Designing a minibinder against the thioesterase PaaI

A leucine on one helix of acyl-coenzyme A thioesterase PaaI offers a nonpolar foothold in a site rich in arginines. A 63-residue minibinder lies across this site with two helices joined by a loop. All structures and binding outcomes described here are computed, not measured.

Target sequence: MPDTYALYRRLAAYPQGRRVFSLVFEQAAPYFRSARPRFVELGPNRAVLTVKKRRRVQNHLGTVHVIAICNGLEAAMGALAEASIPSTRRWIPKGMAVDYTAKATSDITCVAETDPAEWERTGDVEIPVRVKGLRADGTAVVEGTIRLWVTDKPAR

Starting binder sequence: NKELEEEKEELEEMEKELMEVAKDLKKEPLEDPEDHKELMEMVMQLMKNNRKEMKEVLKEMEQ

That leucine is the target's L23, touched at the start by binder residues M14, L18 and L46, while binder glutamates pair with the surrounding arginines. Each variant is made from, and compared with, the template, meaning the best design so far. Mutations are always in the binder.

What do E7Y and N50T do together?

Result: Predicted affinity falls sharply. On helix 1, position 7 trades a salt bridge with target R33 for a hydrogen bond and packing. On helix 2, T50 hydrogen-bonds to target Q27, which N50 only grazes. The contacts do not clearly explain so large a loss.

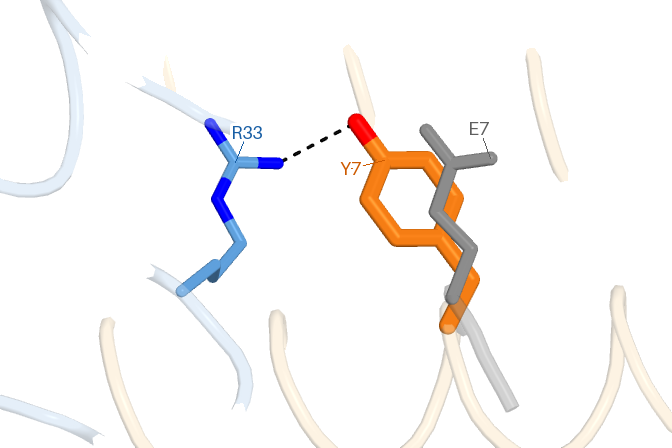
E7Y beside target R33, with the old side chain gray, the new one orange and target residues blue. These views use one predicted model apiece and draw its polar contacts as dashes; a bond that most other predictions lack is treated as absent in the text.

How does the pair E38L and N49Q fare?

Result: Predicted binding is much weaker. L38 rests against target R10 but cannot keep the glutamate's salt bridge. The longer Q49 still touches target Q27 but loses the hydrogen bond, and binder L46 loses its backbone hydrogen bond there too. These polar links from helix 2 may matter, though the two mutations cannot be judged separately.

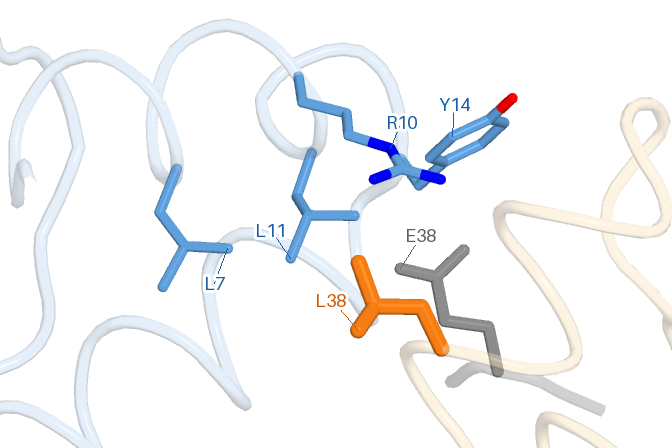
E38L with target L7, R10, L11 and Y14.

What follows from E10F with L39V?

Result: The pair is predicted to be deleterious. F10 lies against target S34, R36 and R56, giving up salt bridges to R54 and R56. The shorter V39 no longer reaches target Y14 and V20. Lost charge pairing, lost packing or both could be responsible.

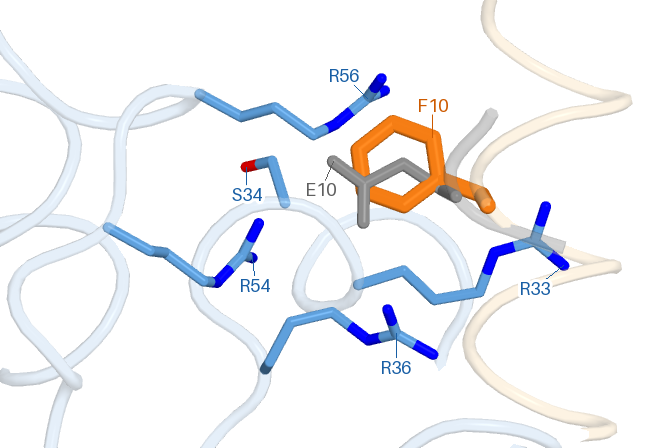
E10F among target R33, S34, R36, R54 and R56.

What if E13Q is combined with N49Y?

Result: This is expected to hurt badly. Uncharged Q13 loses the salt bridge to target R36, and the bulky Y49 scarcely meets target Q27. As with N49Q, the hydrogen bonds from binder positions 46 and 49 to Q27 disappear, suggesting that the small asparagine suits this spot.

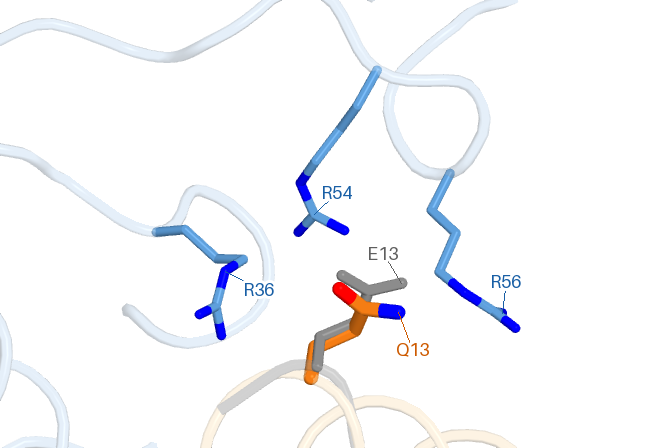
E13Q near target R36, R54 and R56.

What does D24E do on its own?

Result: Predicted affinity rises. The aspartate on helix 1 only brushes target Q16 and R19, whereas glutamate settles against Q16. Its charge is the same, so the extra reach of one methylene group is the likely benefit. This variant becomes the template.

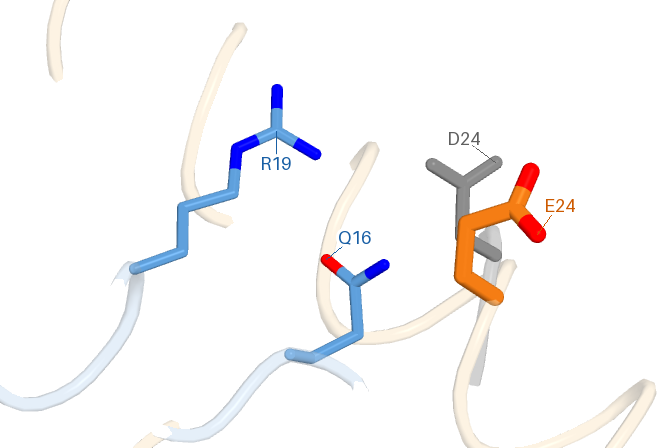
D24E with target Q16 and R19.

How does the complex respond to L39F?

Result: The mutation is predicted to destabilize it. In the template L39 touches target V20, and the ring adds L11, Y14, Q16 and G17. Elsewhere, however, binder E7 loses its salt bridge to target R33 and binder L25 leaves target Q16. The larger side chain may disturb how the binder sits.

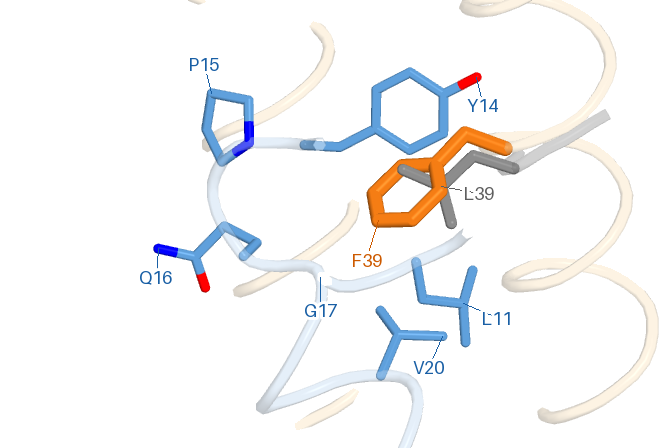
L39F among target L11, Y14, Q16, G17 and V20.

What comes of E17K together with L25F?

Result: Predicted binding is far weaker, and the binder cannot be placed reliably. In the template, E17 forms salt bridges with target R19, R36 and R38, and L25 touches target Q16. A lysine facing those arginines would plausibly be repelled, although L25F may contribute.

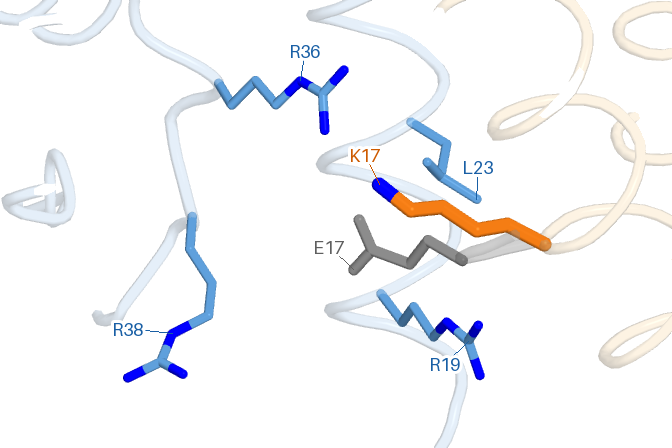
E17K with target R19, L23, R36 and R38.

And E17S with L30V?

Result: Predicted affinity drops steeply. S17 hydrogen-bonds to target Q16 and touches R19, but the glutamate's salt bridges are gone. In the loop, L30 rests on target Y14 and P15, whereas V30 finds no lasting partner. The binder shifts on the target, perhaps because both anchoring points are weakened.

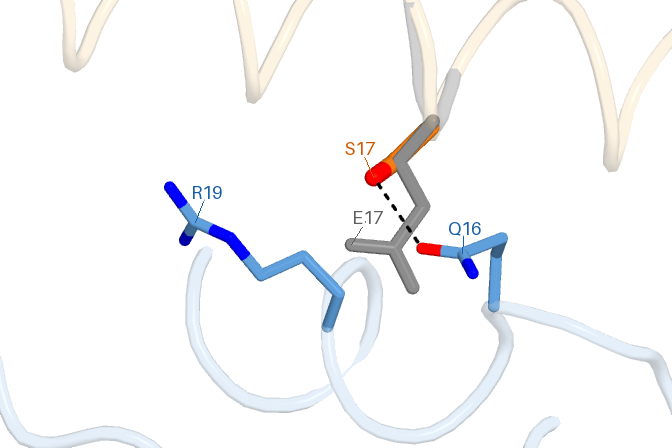
E17S near target Q16 and R19, with the old binder laid onto the new pose.

What is the effect of L25Y?

Result: It is predicted to be neutral. The tyrosine keeps the leucine's contact with target Q16, adds P15 and V20, and hydrogen-bonds to the P15 backbone. Binder E24 meanwhile loses its contact with Q16, which may cancel the gain. The template keeps L25.

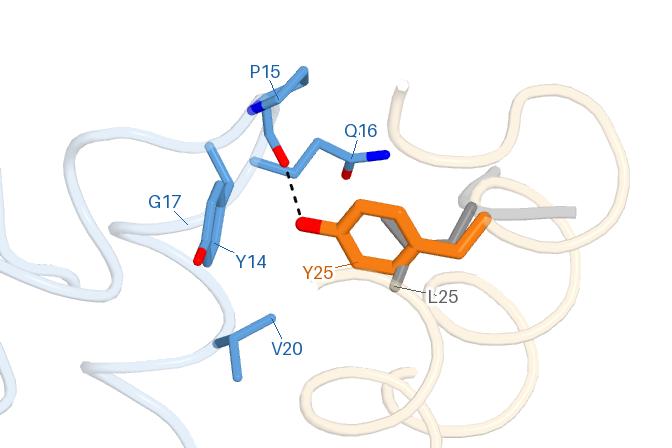
L25Y beside target P15, Q16 and V20.

Does V21I change anything?

Result: Predicted affinity stays about level. Valine touches target R19, and the larger isoleucine also reaches Q16 and V20. Other contacts lapse, including the salt bridge from binder E7 to target R33. The extra bulk seems merely tolerated and is not carried forward.

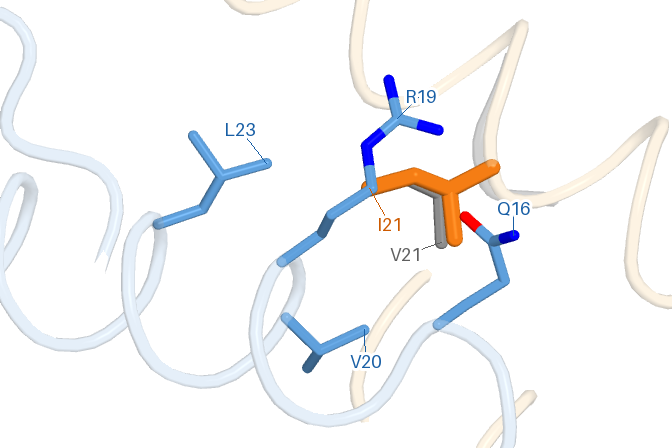
V21I with target Q16, R19, V20 and L23.

What happens when E17K is paired with D35Q?

Result: The combination is predicted to be strongly deleterious. No dependable bound arrangement emerges, so it is unclear whether Q35 could keep the aspartate's hydrogen bond to target Y14. Both E17K variants behave this way, pointing to charge reversal beside the target's arginines as the likely shared cause.

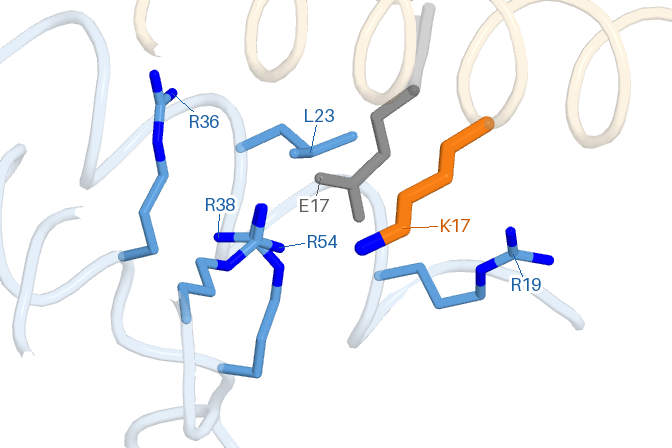
E17K among target R19, L23, R36, R38 and R54.

How does D35Y fare alone?

Result: Predicted binding is weaker. On helix 2, the new ring still lies against target Y14 but lacks the aspartate's hydrogen bond, and binder L18 loses touch with target L23. Packing here apparently does not make up for a well-placed hydrogen-bond acceptor.

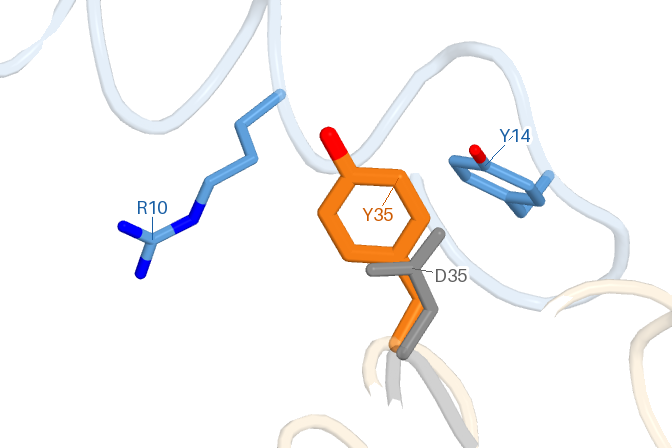
D35Y beside target R10 and Y14.

What about E10D with V21I?

Result: Predicted binding is essentially unchanged, and the template stands. D10 keeps the salt bridge to target R56 and contact with R33, but loses R54. I21 again adds target Q16 and V20. A shorter acid seems sufficient at position 10.

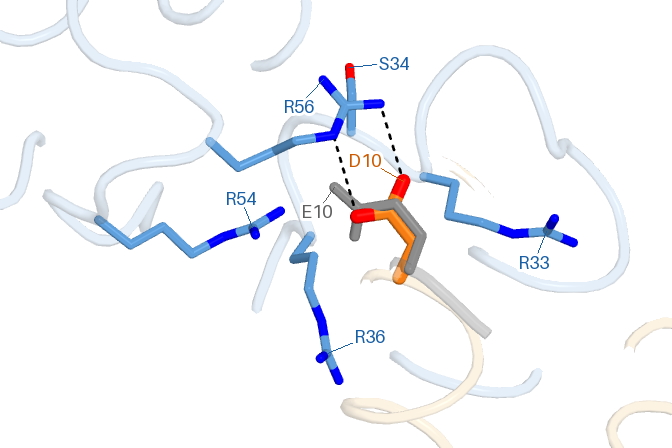
E10D among target R33, S34, R36, R54 and R56.

Where do M14D and E20Y lead?

Result: They are predicted to destabilize the complex greatly. M14 lies against target L23 and Q27. Aspartate gives up that packing and, despite new salt bridges to target R33 and R36, sits near the like charge of E26. Y20 also forfeits the salt bridge to target R19. Any of these costs could contribute.

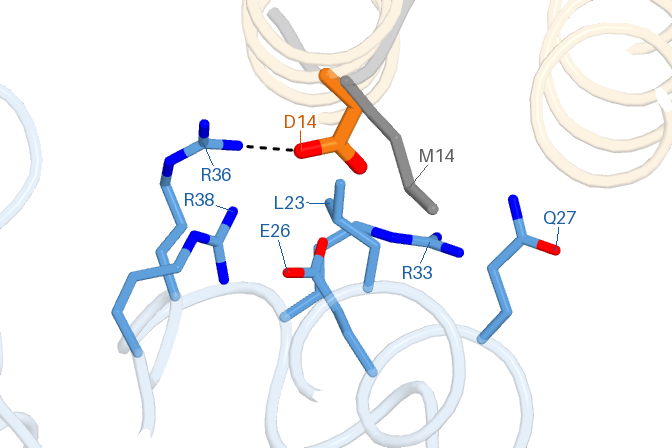
M14D with target L23, E26, Q27, R33 and R36.

What do E6N and M14F do together?

Result: Predicted binding is stronger. F14 retains the methionine's contacts with target L23 and Q27 and extends to E26. N6 still touches target R56 but loses a salt bridge and a backbone hydrogen bond there. The ring's broader packing is a plausible source of the gain, though neither mutation is tested alone. Both join D24E in the template.

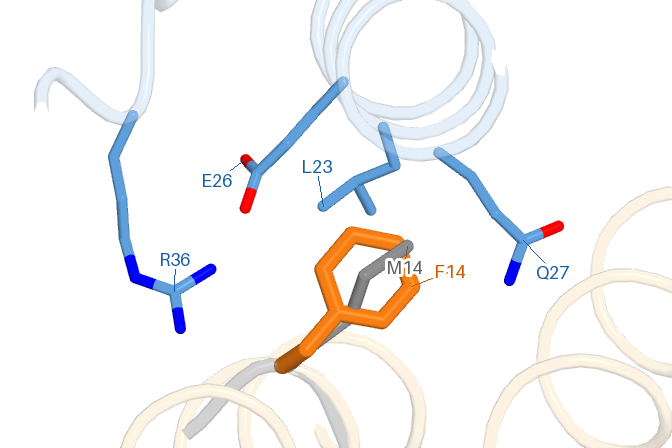
M14F with target L23, E26, Q27 and R36.

How do F14V and L46K affect the design?

Result: Predicted affinity falls a long way. The small V14 hardly reaches the surface that the ring covers. K46 touches target L23 and hydrogen-bonds to Q27 but loses V24, and binder N49 parts from Q27. Thinner nonpolar cover and a charge beside L23 probably suit this patch poorly.

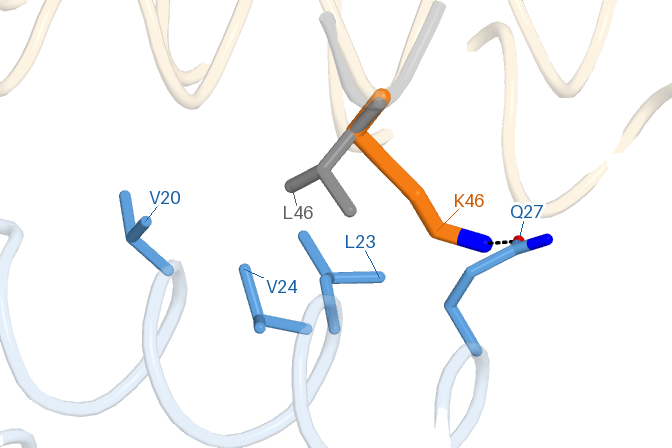
L46K beside target V20, L23, V24 and Q27.

What does E7L do by itself?

Result: It is expected neither to help nor to hurt. Leucine lies along target R33 in place of the salt bridge, so that charge pair appears dispensable. The earlier loss with E7Y and N50T may therefore stem from the tyrosine itself or from T50. The template keeps E7.

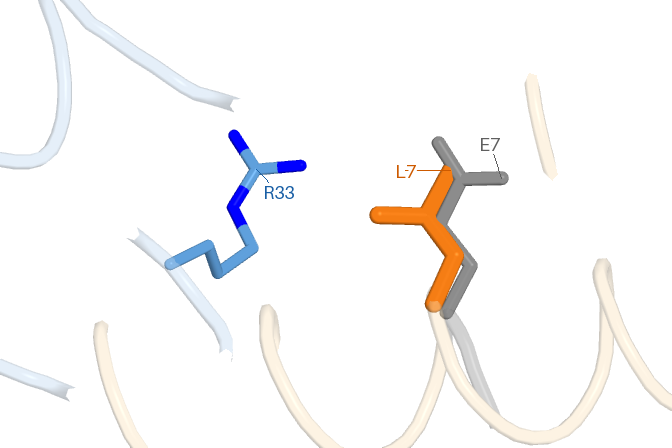
E7L next to target R33.

What is the outcome of F14Y with V21A?

Result: The pair is expected to hurt. The binder's new tyrosine touches target L23 and E26 and hydrogen-bonds to the L23 backbone, but loses Q27. A21 gives up the valine's packing against target R19. The hydroxyl may displace the ring, the alanine may leave a gap, or both.

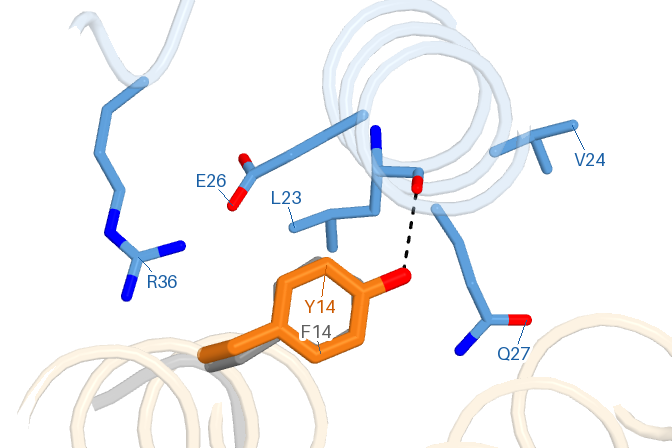
F14Y with target L23, V24, E26, Q27 and R36.

The best design overall carries E6N, M14F and D24E. Its predicted binding is stronger than that of the starting binder, and its interface is modelled with confidence.

Final binder sequence: NKELENEKEELEEFEKELMEVAKELKKEPLEDPEDHKELMEMVMQLMKNNRKEMKEVLKEMEQ

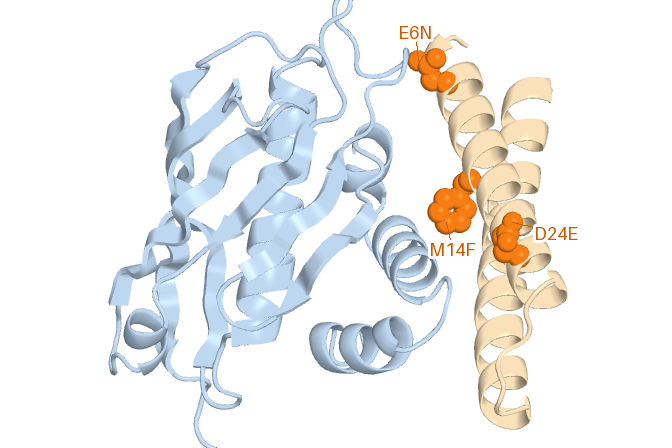
The final complex, with the target pale blue, the binder pale orange and the side chains changed by E6N, M14F and D24E as orange spheres.

Against this target, the predictions favor an acidic helix 1 facing the arginines. Binder E17 pairs with target R19 and R38, binder E20 with R19, and binder E10 and E13 with the cluster of R36, R54 and R56. Aspartate is tolerated at position 10, the charges at 6 and 7 appear dispensable, and glutamate is preferred to aspartate at 24. Around target L23, they favor substantial nonpolar side chains, with phenylalanine at 14 and leucine at 46, and nearby either valine or isoleucine at 21.

On helix 2, the favored design keeps short hydrogen-bonding residues, D35 for target Y14 and N49 for target Q27, along with E38 for target R10 and leucine at 39. The predictions argue against lysine or serine at 17, small or charged residues at 14, lysine at 46, larger residues at 49, tyrosine at 35 and phenylalanine at 39. Only the last two of these warnings rest on single mutations, so the others are less certain.